Shaping a nanobody against an SRPBCC domain protein

A tryptophan sits in a loop at one side of this binding site, near helices that carry more aromatic rings among their polar side chains. The target is an SRPBCC domain-containing protein from Bacteroidota, possibly one domain of the full protein, and the binder is a nanobody. Every structure and every change in binding described here comes from prediction, and none from measurement.

Target sequence: MTNSYATSVEIMTSVPNVFEAICINLSNWWGKQDHKIDKEGIIFKVSWGEPWYQFKVIKFVKDEEVIWECIDANQKIKGLTGVEKEWVGTKIHWKLINLGNQKTLLEFKHEGLIPEFLCFDFCSSTWEHFLKESLVNYLTAES

Starting nanobody: QVQLVESGGGLVQPGRSLRLSCAASGYIPPYYRMAWYRQAPGKQRELVASIYHRRSTKYADSVKGRFTISRDNGKNTVYLQMNSLKPEDTAVYYCNVYFFDYWGQGTQVTVSS

The two are predicted to dock like this:
């Protein structure tokens, strides 16, 4: 795994708030979530109508780390063909570090999302937006 | 799956006001960016204002202080209140939601004496 998409975001909120946004409140800032994430082994779907991903939680450490494995997908991207299953087998790592003073460092990696994927440019740019704009605004807009 | 319909444009004299509406159908997560863009003839489409949910607003420098973007939770509608209109505000105005690549026909705003 040489060039998997990875980024980090410093968020002016507490670790538990970030963890809750990732595990319970995806529908507010990313996509419609059908099942909350409260333990390892949970299977859940995130959807936008026709496009969707199905994940299995393969690691769950409350307020610290969660890892999702994509186990099925129906990815649809305008102008791209053959991308429907590209995320299957990839892993999404969420790691939270308390920086003190109501600050959290989110370390994000989409293991297996590499430049050789047909969807890489679209998927990496939309992760940048959702993580650095939508999630941050969700967590800090009213705080 | 998401569709956007712009309305409220028209012909007005400089210094007057208009209120644009953007009605969305389908589900839009509350913290997706919704925005107004405009395109004058022969020019590139430019961002005018954006909003996340009901607050976190941003404006182009050329409209700051004159335009206000807002969102109505109950109607899934975004508004652009345009005050103190100038001839250089003449353009077709479009609304857009990040991630959903949908562009309607827009609504024409013409500011002319």
């Amino acid at each position: 795994m040489t060039n998997s998409y990875a980024t980090s975001v410093e968020i002016m909120t507490s670790v538990p708030n970030v963890f809750e946004a990732i595990c319970i409140n995806l529908s507010n800032w990313w996509g419609k979530q059908d099942h909350k994430i409260d333990k390892e082994g949970i299977i859940f779907k995130v959807s936008w109508g026709e496009p969707w991903y199905q994940f299995k939680v393969i690691k769950f450490v409350k307020d610290e780390e969660v890892i999702w494995e994509c186990i099925d997908a129906n990815q649809k991207i305008k102008g791209l063909t053959g991308v429907e299953k590209e995320w299957v087998g990839t892993k999404i790592h969420w790691k939270l570090i308390n920086l003190g003073n109501q600050k959290t460092l989110l370390e994000f990696k989409h293991e297996g999302l590499i430049p050789e994927f047909l969807c890489f440019d679209f998927c990496s740019s939309t992760w940048e937006h959702f993580l650095k704009e939508s999630l941050v605004n969700y967590l800090t807009a009213e705080s | 799956q998401v569709q956007l319909v712009e309305s409220g444009g028209g012909l007005v004299q400089p210094g007057r006001s208009l209120r644009l509406s953007c009605a969305a159908s389908g589900y839009i997560p509350p913290y997706y960016r919704m925005a107004w863009y405009r395109q004058a003839p022969g020019k590139q489409r430019e961002l005018v204002a954006s909003i996340y949910h009901r607050r976190s607003t941003k404006y182009a420098d050329s409209v700051k202080g004159r335009f206000t973007i807002s969102r109505d939770n109950g109607k899934n509608t975004v508004y652009l209140q345009m005050n103190s209109l100038k001839p250089e505000d003449t353009a077709v105005y479009y609304c857009n939601v990040y991630f959903f690549d949908y562009w309607g026909q827009g609504t024409q705003v013409t500011v002319s004496s």

Numbering runs sequentially along each chain and follows no antibody scheme. Each trial mutates the working design, meaning the best so far, and is compared with it. Mutated residues always belong to the nanobody, and the partners they touch belong to the target.

Trial 1 is P30H+Y31I+Y98T. In CDR1, Pro30 rests against target Asn28, while Tyr31 lies among Asn28, Trp29, Asn137 and Tyr138 and hydrogen bonds through its backbone to Asn28 and Ser134. Tyr98, in CDR3, leans on His129 and Phe130. Predicted affinity falls sharply, and no reliable binding arrangement emerges. Short, branched side chains probably cannot cover the surface the tyrosines did.

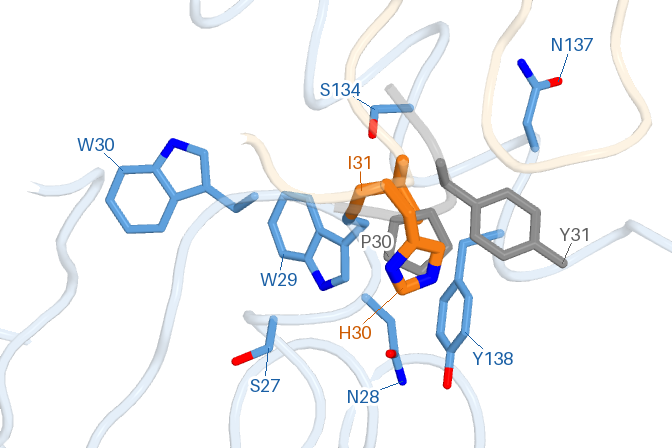
Y31I and P30H near target Asn28, Trp29 and Tyr138, with old side chains gray, new ones orange and target residues blue. In every panel, a dashed line is a polar contact in that particular model; a bond that most other predictions lack is treated as absent in the text.

Trial 2, Y31N+Y52N+Y98R, replaces the same two tyrosines along with Tyr52 of CDR2, which lies against target His129, Glu133 and Asn137 and hydrogen bonds to Glu133. The variant ranks far worse, with its placement uncertain. Asparagine can still hydrogen bond, but it likely lacks the reach and broad face of a ring.

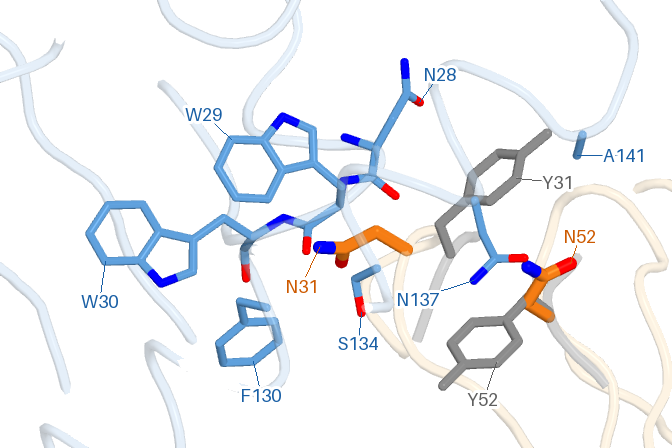
Y31N and Y52N near target Trp29, Ser134 and Asn137.

Trial 3 is Y27K+Y31V+Y98M. Tyr27, in CDR1, hydrogen bonds to the backbone of target Ser27 and touches Lys32; Tyr31 and Tyr98 meet Trp29 and Phe130, respectively. Computed binding goes down steeply, and the complex is too uncertain to read. Valine and methionine are hydrophobic, so greasiness alone may not be enough, though a lysine beside target Lys32 could also hurt.

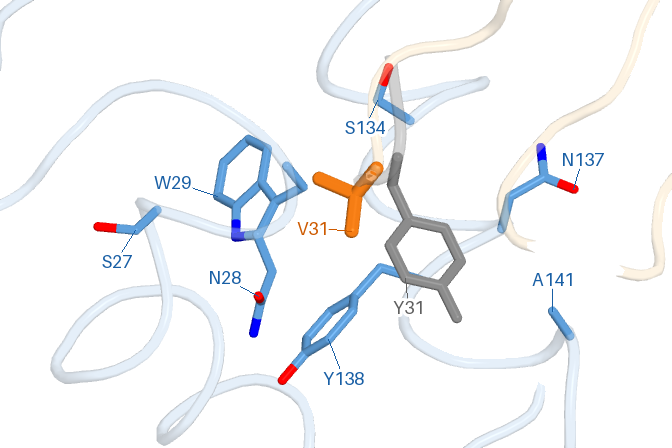
Y31V near target Asn28, Trp29 and Tyr138.

Trial 4, Y27Q+Y32R+S56G, alters Tyr27 at target Ser27 and removes the hydrogen bond from Ser56 to target Asn137. It also replaces Tyr32, which nestles against Trp29, Trp30 and Phe130 and hydrogen bonds to Trp48, the loop tryptophan, and to the Trp30 backbone. Predicted affinity falls a long way, leaving no trustworthy model. A long, charged arginine may fit poorly among those rings.

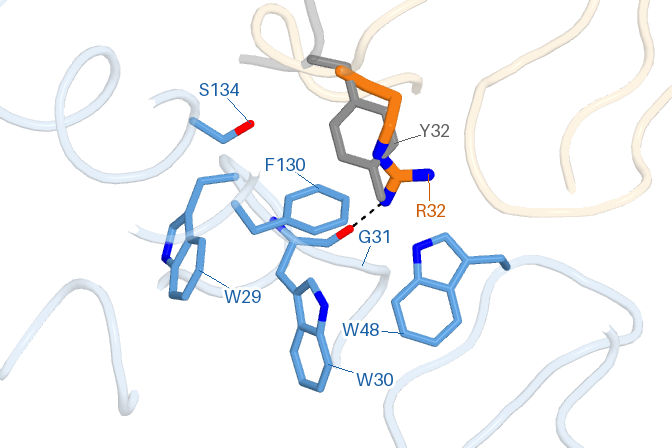
Y32R near target Trp29, Trp30, Trp48 and Phe130.

Trial 5 combines Y32R+Y52S+R55P. Tyr32 sits in the target's aromatic cluster, Tyr52 bonds to Glu133, and Arg55 of CDR2 touches Glu142. This design also ranks far worse and finds no dependable position. Arginine at 32 is again a suspect, but so are the lost Tyr52 ring and a proline that could distort CDR2.

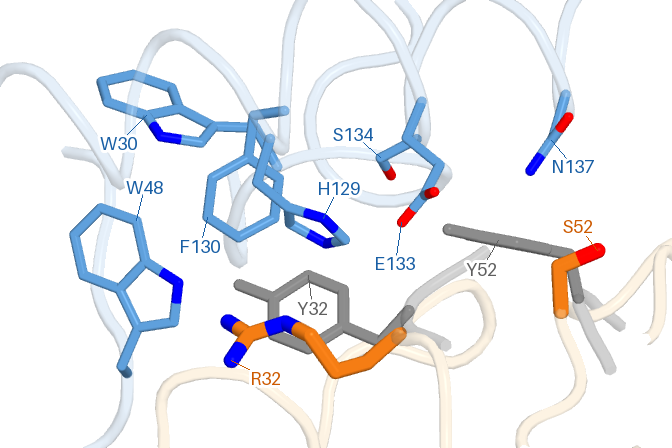
Y32R and Y52S near target Trp48, Phe130 and Glu133.

Trial 6 is Y52K+S56V+F99I. Tyr52 and Ser56 hydrogen bond to target Glu133 and Asn137, respectively, and Phe99 of CDR3 sits among Trp48, Phe122, Thr126 and Phe130. Computed binding goes down, and the arrangement is unresolved. Lysine might in principle pair with Glu133, but any such gain seems not to cover the combined losses.

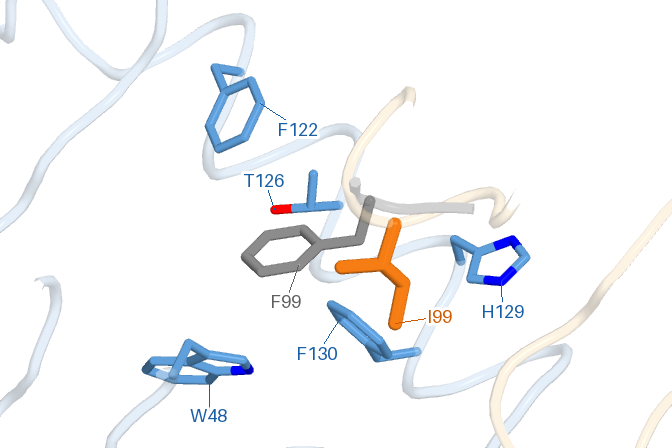
F99I near target Trp48, Phe122 and Phe130.

Trial 7, Y31K+Y52E+Y98N, changes the tyrosines that meet target Trp29, Glu133 and Phe130, in that order. Predicted affinity falls heavily, with no convincing complex. Besides removing the rings, these mutations may force an acid next to target Glu133 and a charge into the snug space around position 31.

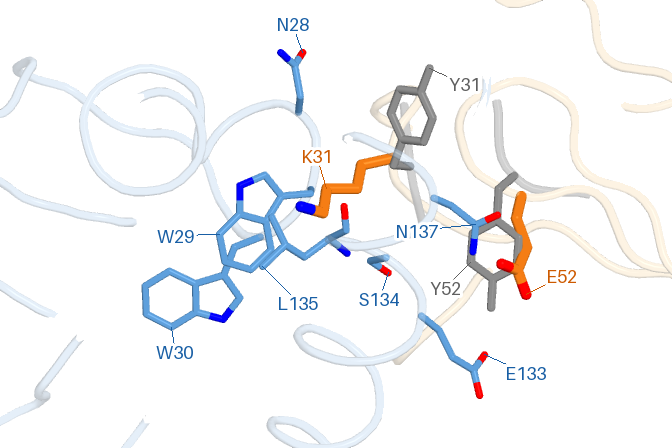
Y31K and Y52E near target Trp29, Glu133 and Asn137.

Trial 8 is S56R+F99G+F100W. Ser56 bonds to target Asn137, Phe99 contacts the patch around Trp48 and Phe122, and Phe100 has no steady partner. The variant ranks better and becomes the working design, carrying all three mutations forward. Arg56 keeps the bond to Asn137, Gly99 only grazes Phe122 and Thr126, and Trp100 now lies against Trp48. In CDR1, Tyr27 adds contact with target Ser27 and Gly31, and Pro29 reaches Asn28. The larger ring at 100 plausibly takes over some of the work of Phe99, although no mutation is tested alone.

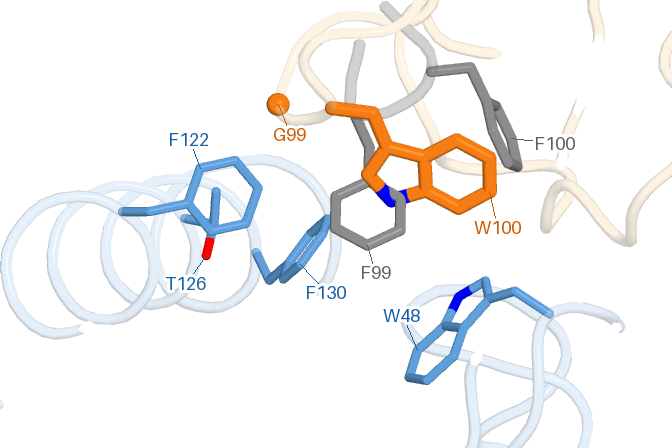
F99G and F100W near target Trp48, Phe122, Thr126 and Phe130.

Trial 9, P30L+Y32S+H53S, replaces Pro30 beside target Asn28, Tyr32 in the aromatic cluster, and His53, which makes no lasting contact. Computed binding goes down sharply, and the nanobody cannot be placed with confidence. Losing proline may loosen CDR1, and serine may leave a gap that nothing else here makes up for.

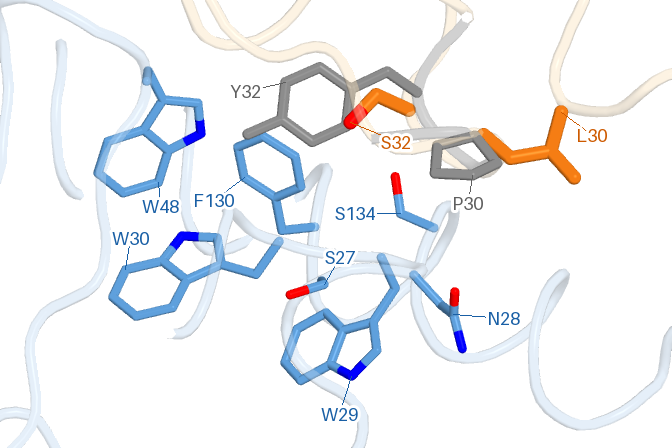
Y32S and P30L near target Asn28, Trp30 and Phe130.

Trial 10 is Y32D+R56V+G99M. Tyr32 touches target Trp29, Trp30, Trp48 and Phe130, Arg56 bonds to Asn137, and Gly99 skims Phe122 and Thr126. Predicted affinity rises greatly, and all three mutations enter the working design. The nanobody shifts on the target. Asp32 touches only Phe130 and Val56 has no steady partner, but Met99 fits against Trp48, Thr126 and Phe130. Binder Arg55 picks up the bond to Asn137, and binder Tyr98 gains contact with Phe130.

Flexible, nonpolar methionine suits an aromatic hollow, and a shorter residue at 32 may let the nanobody settle differently. The contacts do not explain why an aspartate should suit that spot, and the credit belongs to the set.

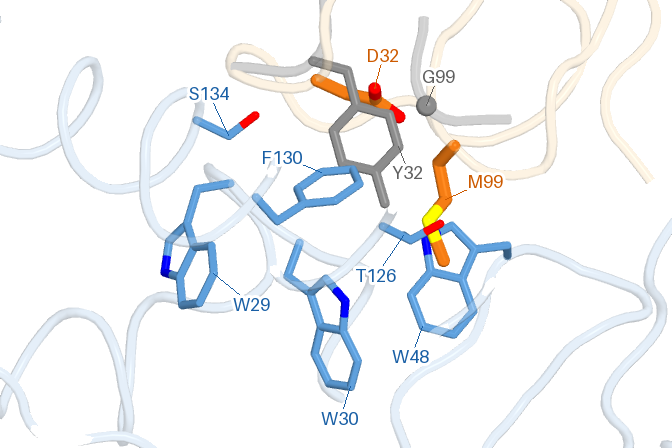
Y32D and G99M near target Trp48, Thr126 and Phe130.

Trial 11 is Y27L+R55N+Y102L. Tyr27 bonds to the target Ser27 backbone and touches Lys32, Arg55 bonds to Asn137, and Tyr102 of CDR3 brushes Trp48 and Pro51. The result ranks far worse. Neither leucine holds a steady contact, and Asn55 only grazes target Glu142. Binder Pro29 also loses Asn28 and Trp29, and Tyr98 leaves Phe130 while gaining a bond to the Ser125 backbone. The shorter side chains probably release both flanks of the interface.

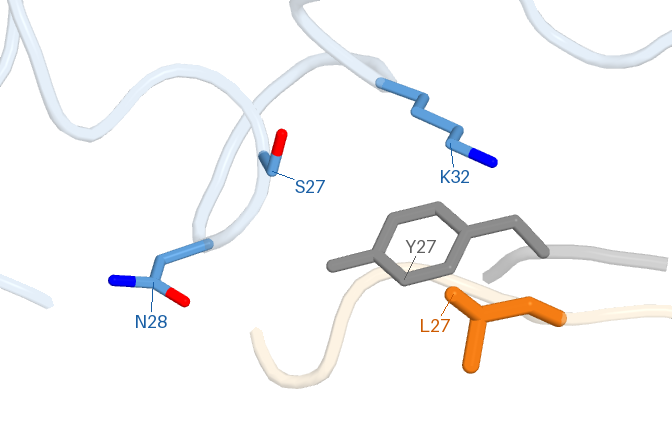
Y27L near target Ser27, Asn28 and Lys32.

Trial 12 tests P30Y+Y52F+Y98L. Pro30 touches target Asn28, Tyr52 now hydrogen bonds to both His129 and Glu133, and Tyr98 spans Thr126, His129 and Phe130. Computed binding goes down by a wide margin, with no credible placement. Phenylalanine lacks the hydroxyl that likely makes those bonds, though either other mutation could be responsible.

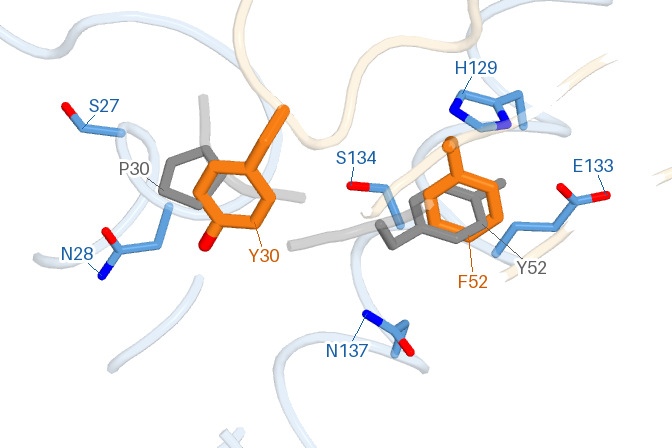
Y52F and P30Y near target Asn28, His129 and Glu133.

Trial 13, Y27F+P30Y+Y31N, stays within CDR1. Tyr27 bonds to target Ser27, Pro30 meets Asn28, and Tyr31 now touches Ala141 as well as its earlier partners. Predicted affinity falls steeply, and the binding mode is unclear. The loop loses a hydroxyl, a rigid proline and the ring at 31, which together may undo its fit.

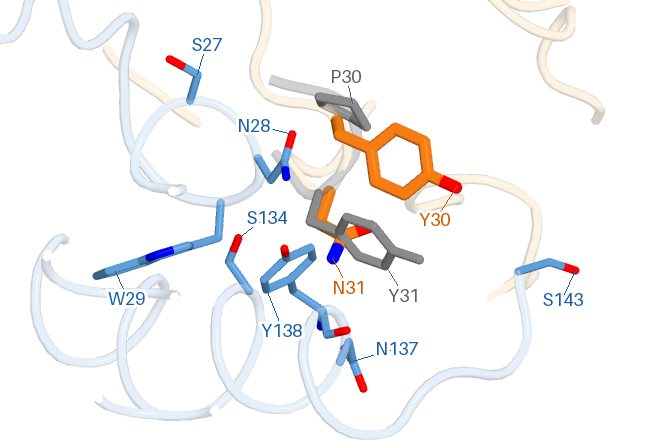
Y31N and P30Y near target Asn28, Trp29 and Tyr138.

Trial 14 is Y31D+D32R+Y102S. Tyr31 lies by target Trp29 and Tyr138, Asp32 touches Phe130, and Tyr102 lightly contacts Trp48 and Pro51. The design ranks far worse and yields no firm structure. Burying an acid at 31 is probably costly, and arginine at 32 once more accompanies a loss.

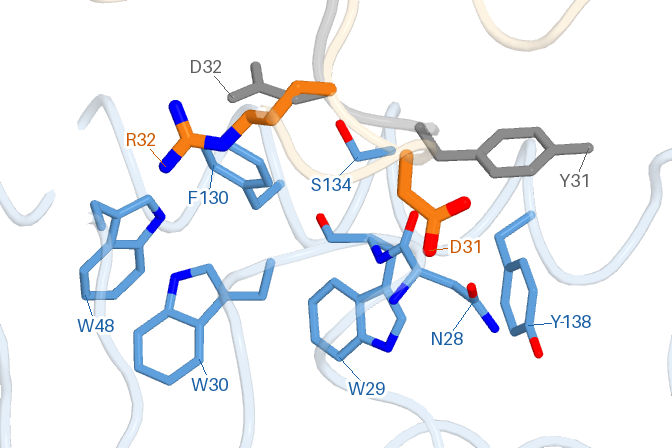
Y31D and D32R near target Trp29, Trp48 and Phe130.

Trial 15 makes P29M+Y31F+Y102F. Pro29 rests against target Asn28, Trp29 and Trp30, Tyr31 sits between Asn28 and Tyr138, and Tyr102 skims Trp48. Computed binding goes down severely, and the model cannot be trusted for contacts. The listed hydrogen bonds of Tyr31 use its backbone, so they do not explain why phenylalanine would fail. Losing the proline may matter more.

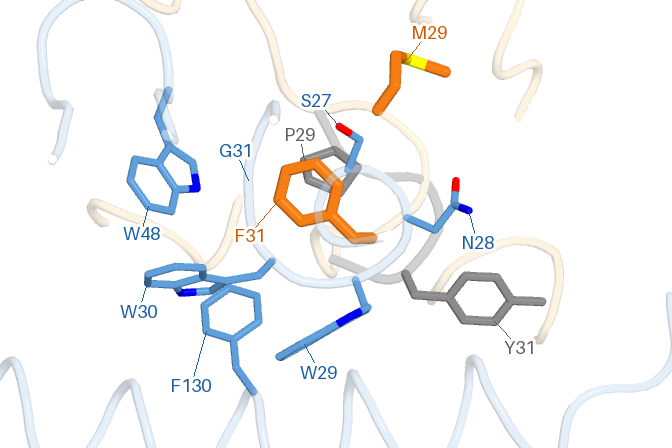
Y31F and P29M near target Asn28, Trp29 and Trp30.

Trial 16 is Y27W+R33Y+R55I. Tyr27 contacts target Ser27 and Lys32, Arg33 of CDR1 lies against His129, and Arg55 bonds to Asn137. Predicted affinity falls markedly. The nanobody moves, bringing its Trp27 to target Trp48. Tyr33 touches His129 and Glu133 and bonds to Asn137, while Ile55 has no steady partner. Binder Tyr31 loses Trp29 and Ala141, and Pro29 loses Asn28, so the new contacts seem to come at the cost of the original seating of CDR1.

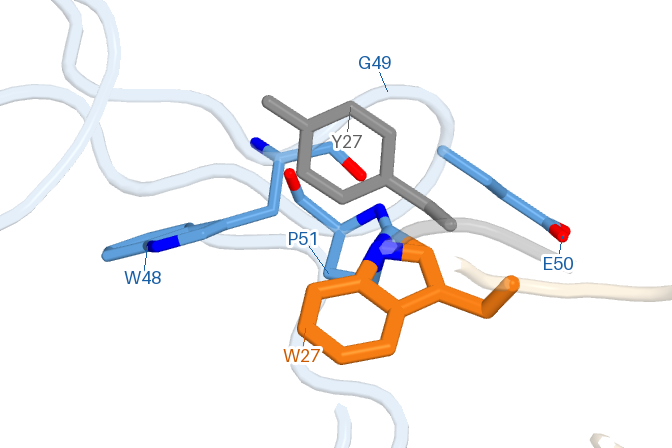
Y27W near target Trp48, Gly49, Glu50 and Pro51.

Trial 17, Y27D+R33D+Y52R, changes Tyr27 at target Ser27, Arg33 at His129, and Tyr52 at His129 and Glu133. It ranks far worse, without a settled arrangement. Complementary charges near target Lys32 and Glu133 apparently do not replace the tyrosines, and an aspartate at 33 may be repelled by Glu133.

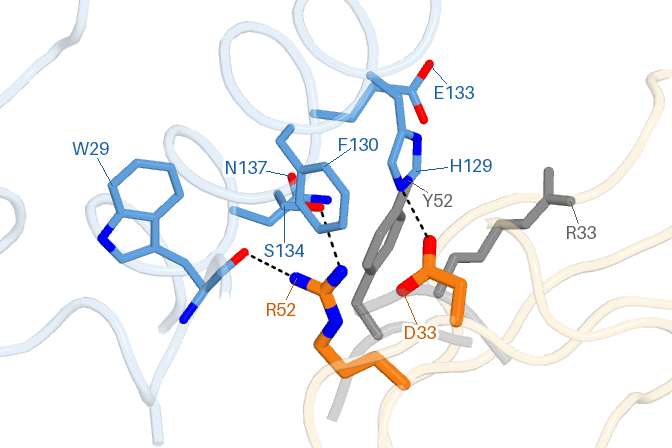
Y52R and R33D near target His129, Glu133 and Asn137.

The best design overall is the one from trial 10. It differs from the start by Y32D+S56V+F99M+F100W, ranks far better, and has a confidently predicted interface.

Final nanobody: QVQLVESGGGLVQPGRSLRLSCAASGYIPPYDRMAWYRQAPGKQRELVASIYHRRVTKYADSVKGRFTISRDNGKNTVYLQMNSLKPEDTAVYYCNVYMWDYWGQGTQVTVSS

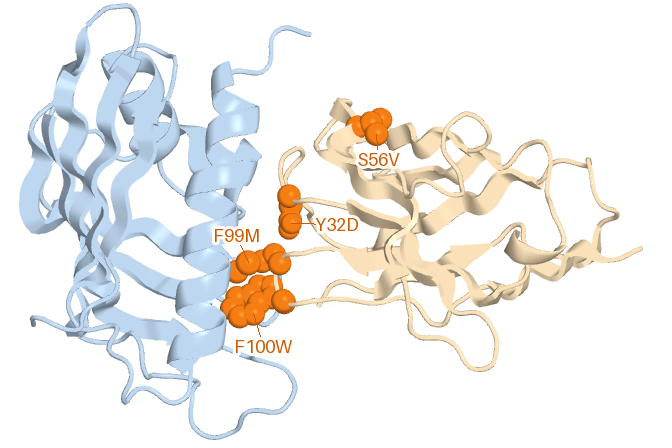
The final complex, with the target pale blue, the nanobody pale orange and side chains that differ from the start as orange spheres.

For this target, the predictions favor a CDR3 that fills the hydrophobic region around Trp48. Binder Met99 provides a flexible, nonpolar side chain against target Trp48, Thr126 and Phe130. Binder Trp100 provides a large ring that reaches Trp48, Pro51, Tyr53, Gln75, Lys76, Ile77 and Phe122.

They also favor keeping binder Tyr31 against target Asn28, Trp29 and Tyr138, and Tyr98 across His129 and Phe130. Binder Tyr27 and Tyr52 supply rings that can hydrogen bond, the first to target Ser27 and the second to His129 and Glu133. The prolines at 29 and 30 likely hold CDR1 in shape, while Arg33 lies against target His129 and Arg55 reaches Asn137. Position 32 can take a small aspartate alongside Met99, and position 56 needs no steady contact.

The changes to avoid are arginine at 32 and replacement of those tyrosines or prolines, each of which came with lower predicted affinity whenever tried. Because mutations always came in groups, these are consistent patterns rather than isolated effects.